# Fitting a minibinder to the loops of peptide deformylase

This site on bacterial peptide deformylase poses a problem of mixed chemistry. It consists largely of loops in which aliphatic and aromatic side chains lie among charges of both signs, so a binder must cover nonpolar surface while accommodating the polar groups beside it.

Target sequence: MSILKILLYPDNRLRNKAEYVNSIDNNTQIIINNLLDTLYYNKGIGLSATQVNIHKKIIVLNIEKEIILINPELIYKSNEKIDYIKEGCLSIPNIFYSVPRYKTIKIKALDRNGNKLIINSKNNYLLSICIQHEIDHLNGKLFIDYLSELKKSIIFRKINKYIKINDINK

Starting 69-residue minibinder: GPSFYEQLLSLFSPEFRKFIEEEYGEPLREALEKGNYEEAKRLIREALEKAGYPQLERFTVHNIEAAAQ

All structures here are computed, and every effect on binding reflects a calculation rather than an experiment. Each trial mutated the binder and was compared with the current lead, initially the starting design.

## Around the target's Glu64 and Phe96

In trial 1, Q7E/Y53E was predicted to be strongly deleterious. The binder's Gln7 had rested against the target's Tyr84, and its Tyr53 against the target's Glu64, but the mutant could not be placed reliably. A carboxylate near Glu64 may have been repelled, although either mutation could be responsible.

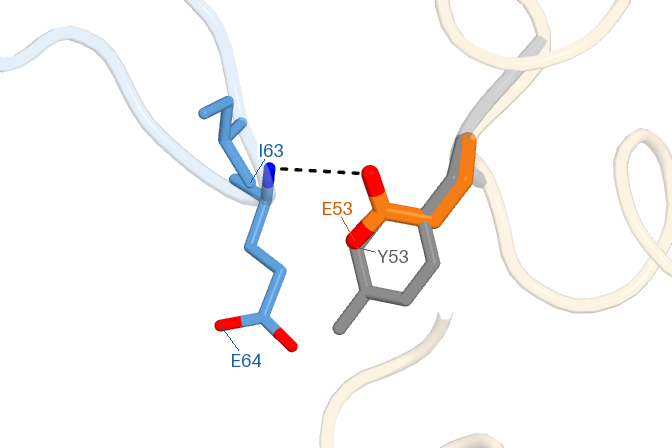
Y53E beside the target's Ile63 and Glu64, with the old side chain gray, the new one orange and target residues blue. Dashes in these pictures mark polar contacts in a single prediction; the text counts only contacts that most of the models share.

H62E, in trial 2, outperformed the starting design in silico and became the current lead. Both histidine and glutamate lay against the target's Phe96 from binder helix 4, so the contacts leave the gain unexplained.

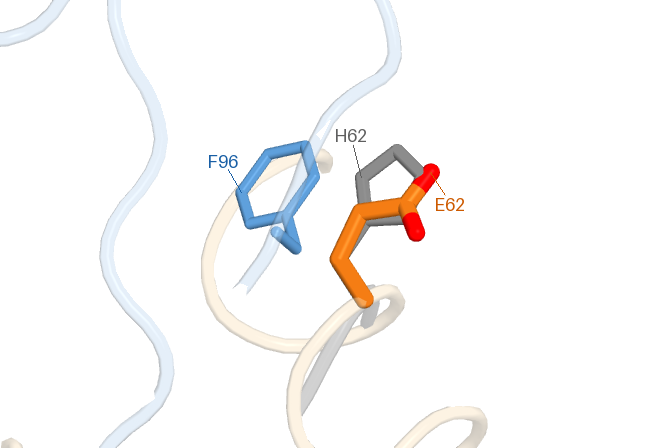
H62E near the target's Phe96.

Trial 3, F12M/Y53D, was expected to reduce affinity sharply. The binder's Phe12, in a loop, had only grazed the target's Glu64, Asn123 and Asn124, and the mutant again gave no trustworthy binding geometry. This second acid at position 53 fitted the idea of repulsion from Glu64, but losing Phe12 could equally have mattered.

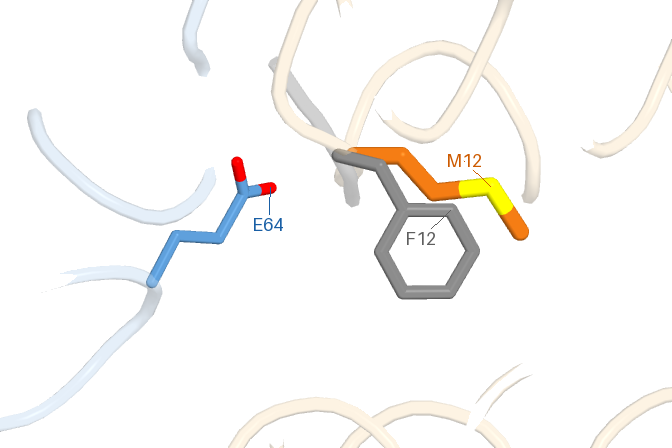
F12M near the target's Glu64, with the variant laid onto the earlier design's pose.

## The patch around the target's Leu126

Q7R/F59I was predicted to be beneficial in trial 4, and both mutations were carried forward. Arg7 kept the contact with the target's Tyr84. In helix 4, Phe59 had touched the target's Ile45, Ile85, Lys86 and Leu126, whereas Ile59 met Glu87, Phe96 and Leu126. The binder's Gln55 also gained the target's Ile45, and its Arg58 reached Phe96. A smaller hydrophobe may have let the helix settle differently, though neither mutation was tested alone.

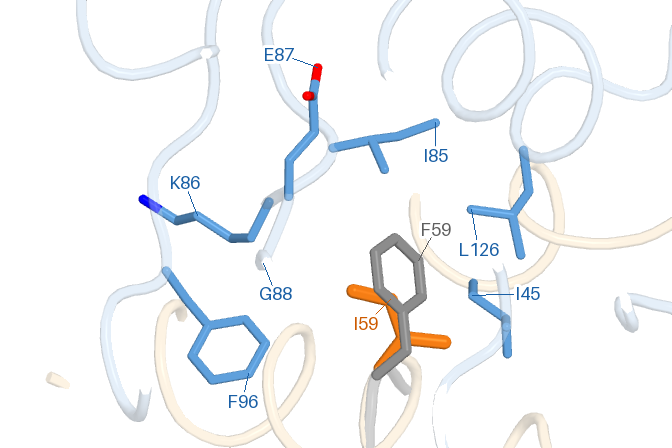
F59I among the target's Ile45, Ile85, Lys86, Glu87, Phe96 and Leu126.

In trial 5, Y53Q/I59Y underperformed badly in silico. Gln53 added a hydrogen bond to the target's Glu64 backbone, while Tyr59 added contacts with Ile45 and Lys86 and bonded to the latter's backbone. Elsewhere, the binder's Gln55 switched its backbone partner from the target's Ile63 to Asn62, its Leu56 left Ile63, and its Ser10 lost a hydrogen bond to Tyr84. The new local contacts may have come at the expense of the overall fit.

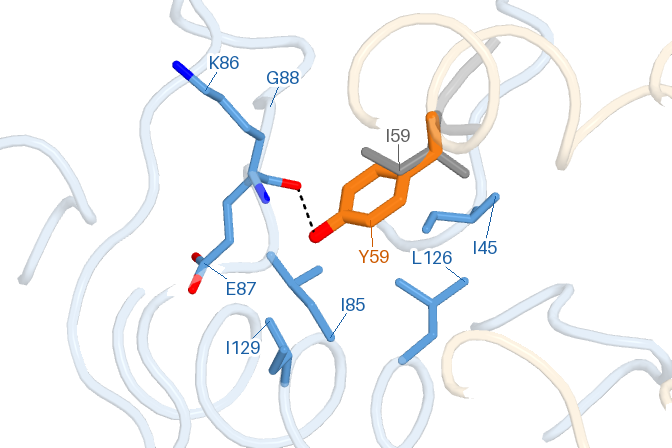
I59Y among the target's Ile45, Ile85, Lys86, Glu87 and Leu126.

## Helix 1 and the following loop

S10G, in trial 6, was predicted to be neutral, and serine stayed. Ser10 had hydrogen-bonded to the target's Tyr84 and leaned on Tyr125. Glycine instead made a main-chain hydrogen bond with Tyr125, which perhaps offset the missing side chain.

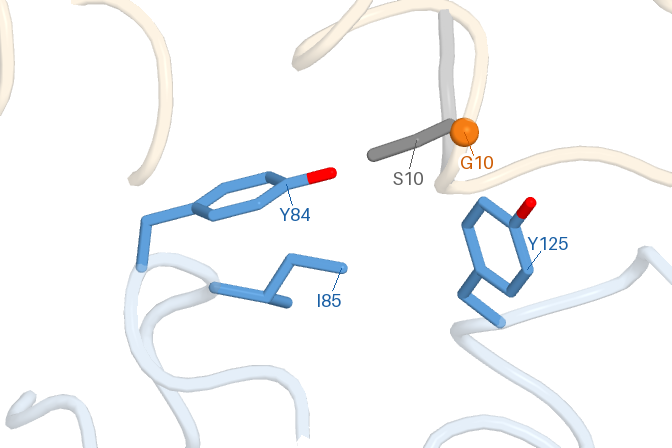
S10G beside the target's Tyr84, Ile85 and Tyr125.

Trial 7 introduced F12N, with a large expected reduction in affinity. Asparagine skimmed the same target residues as phenylalanine, yet the binder's Ser10 lost its bond to the target's Tyr84, and its Ile59 parted from Leu126. These distant losses suggest that Phe12 supports the binder's own shape.

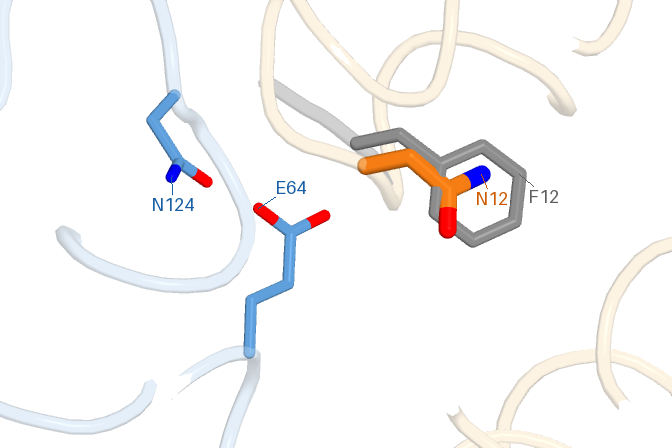
F12N near the target's Glu64 and Asn124.

F4H outperformed the current lead in silico in trial 8 and replaced it. Neither residue at this helix 1 position made a persistent target contact, but the binder's Leu11 gained a main-chain hydrogen bond with the target's Leu126. The effect was presumably indirect, perhaps a small adjustment of the helix.

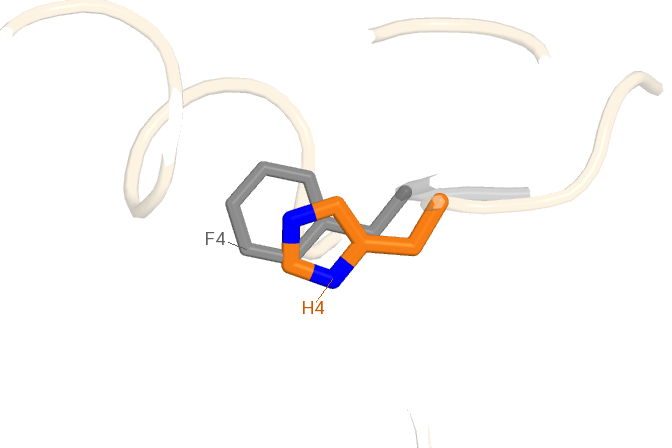
F4H, with no target residue close enough to be drawn.

## Where helices 1 and 4 meet the target

In trial 9, R7L/Q55T was predicted to be highly deleterious. Leu7 still touched the target's Tyr84. Gln55, however, had lain against the target's Ile45 and Asn62 and hydrogen-bonded to the Ile63 backbone, while threonine hardly reached that loop and strand. The bond between the binder's Leu11 and the target's Leu126 also disappeared. Threonine was plausibly too short, though Leu7 may have contributed.

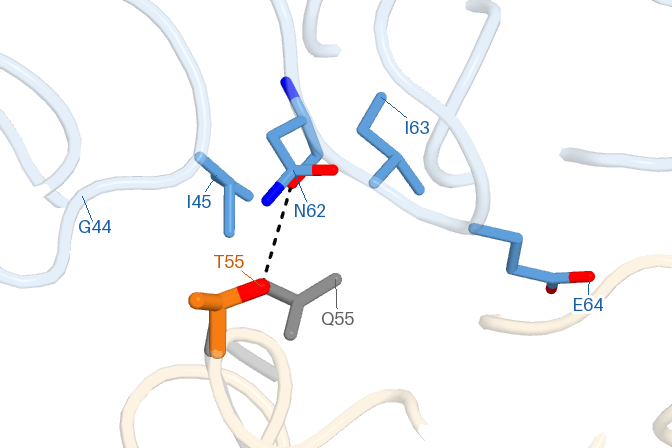
Q55T beside the target's Gly44, Ile45, Asn62, Ile63 and Glu64.

L11M/A67M, in trial 10, was expected to enhance affinity and became the current lead. Like leucine, Met11 nestled against the target's Ile85 and Leu126 and kept the main-chain bond. Position 67 had no lasting target contact before or after. Flexible methionine may fit that aliphatic pair better, but the contacts neither explain the gain nor assign it to one mutation.

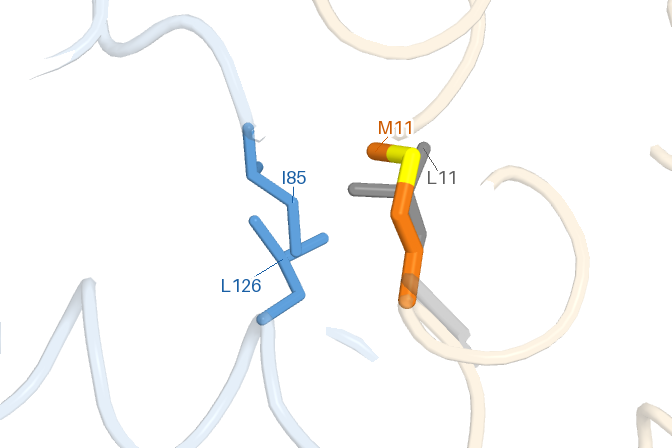
L11M against the target's Ile85 and Leu126.

Trial 11, R7K, left predicted affinity essentially unchanged, so arginine remained. Both residues lay against the target's Tyr84, consistent with either long, cationic side chain suiting an aromatic ring.

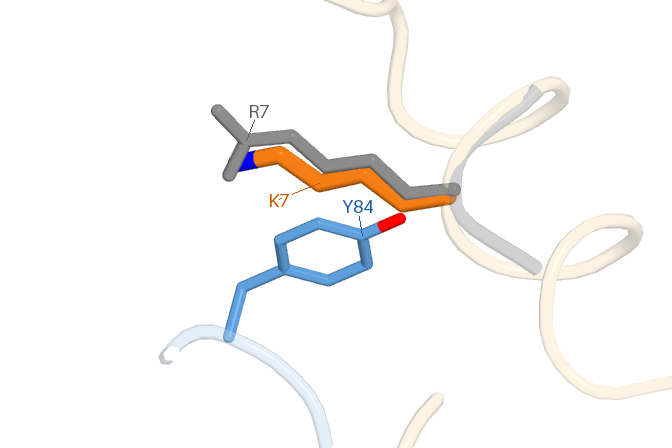
R7K beside the target's Tyr84.

S10T/A66L underperformed in silico in trial 12. Thr10 preserved serine's interactions with the target's Tyr84 and Tyr125, and Leu66, like alanine, touched the target's Lys86. Both mutations added bulk without adding partners, but the contacts do not reveal the cause of the loss.

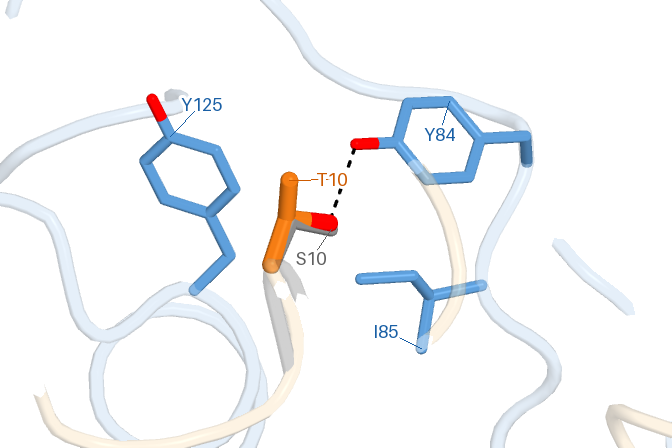
S10T beside the target's Tyr84, Ile85 and Tyr125.

## The loops facing the target's Glu64

In trial 13, Y53H was predicted to be neutral, and tyrosine was retained. Histidine lay against the target's Glu64 just as tyrosine had, suggesting that a smaller ring can serve here.

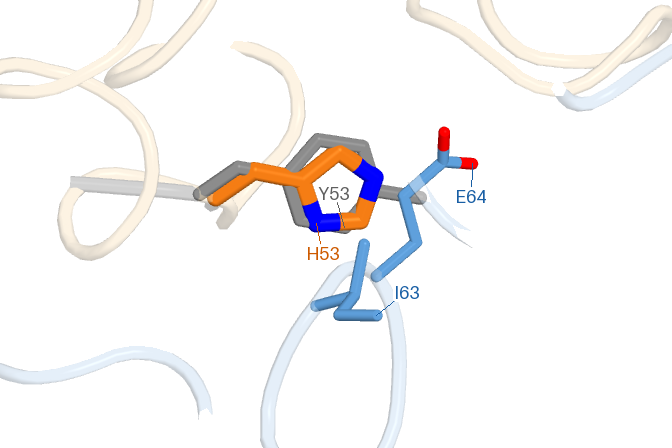
Y53H beside the target's Ile63 and Glu64.

F12R, in trial 14, was expected to reduce affinity severely. Arginine brushed the target's Leu126 as well as the three earlier neighbors, and the binder's Pro2 gained contact with the target's Tyr84. The binder's Met11, however, lost its main-chain bond to Leu126. As with asparagine, replacing the hydrophobic ring probably disturbed the structure that presents helix 1.

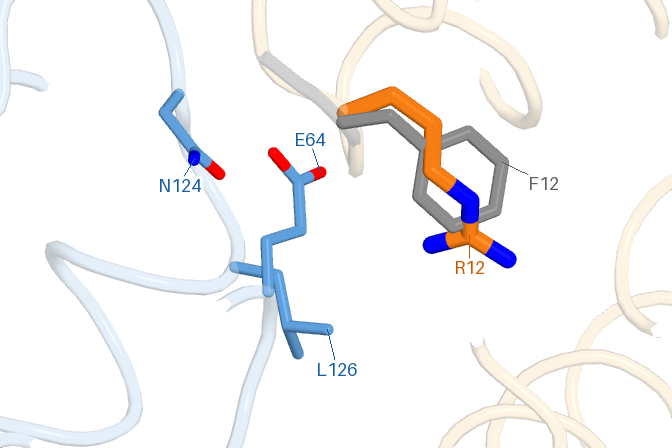
F12R near the target's Glu64, Asn124 and Leu126.

## The target's Leu126, Phe96 and Tyr84

Trial 15, I59K, underperformed in silico by a wide margin. Lysine kept the target's Leu126 and reached Ile45, but gave up Glu87 and Phe96. The binder's Gln55 shifted its packing from the target's Ile45 to Ile63, while its Met11 and Arg58 lost hydrogen bonds to Leu126 and Asn94, respectively. A charge probably sat poorly on this largely nonpolar patch.

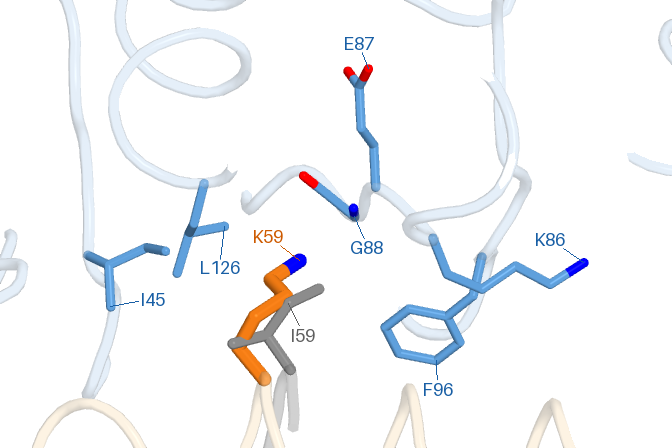
I59K among the target's Ile45, Lys86, Glu87, Phe96 and Leu126.

R7Y was predicted to be deleterious in trial 16. Tyrosine still met the target's Tyr84, so the contacts offer no explanation. Since lysine had been tolerated, positive charge or flexibility may matter here.

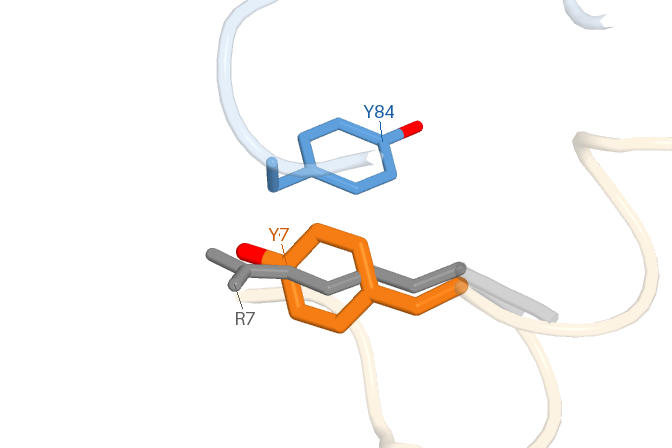
R7Y beside the target's Tyr84.

## What the site asks of a binder

The best design came from trial 10 and carried F4H/Q7R/L11M/F59I/H62E/A67M. It far outperformed the starting design in silico, with a confidently predicted interface.

Final sequence: GPSHYERLLSMFSPEFRKFIEEEYGEPLREALEKGNYEEAKRLIREALEKAGYPQLERITVENIEAMAQ

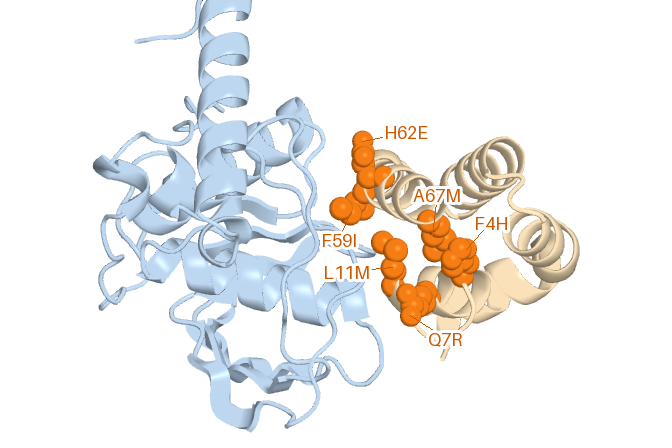
The final complex, with the target pale blue, the binder pale orange and side chains that differ from the start as orange spheres.

The predictions favor nonpolar side chains around the target's Leu126: methionine at binder position 11 and isoleucine at 59, both introduced in paired mutations. Nearby, they favor arginine or lysine at 7 against the target's Tyr84, a small residue at 10 and glutamate at 62 beside Phe96. Position 53 accepts tyrosine or histidine against the target's Glu64. Away from direct contact, they favor keeping Phe12 and placing histidine at 4.

Polar binder side chains complete the modelled interface. Arg17, Gln55 and Asn63 hydrogen-bond to the target backbone at Asn123, Ile63 and Lys86, respectively, while Ser13 bonds to the target's Glu64 and Arg58 to its Asn94. Of these, only Gln55 was varied.

The predictions argue most clearly against polar or charged replacements for the binder's Phe12, lysine at 59 and, less strongly, tyrosine at 7. Acids at 53, tyrosine at 59 and a shortened side chain at 55 also look unfavorable, although each was seen only alongside another mutation.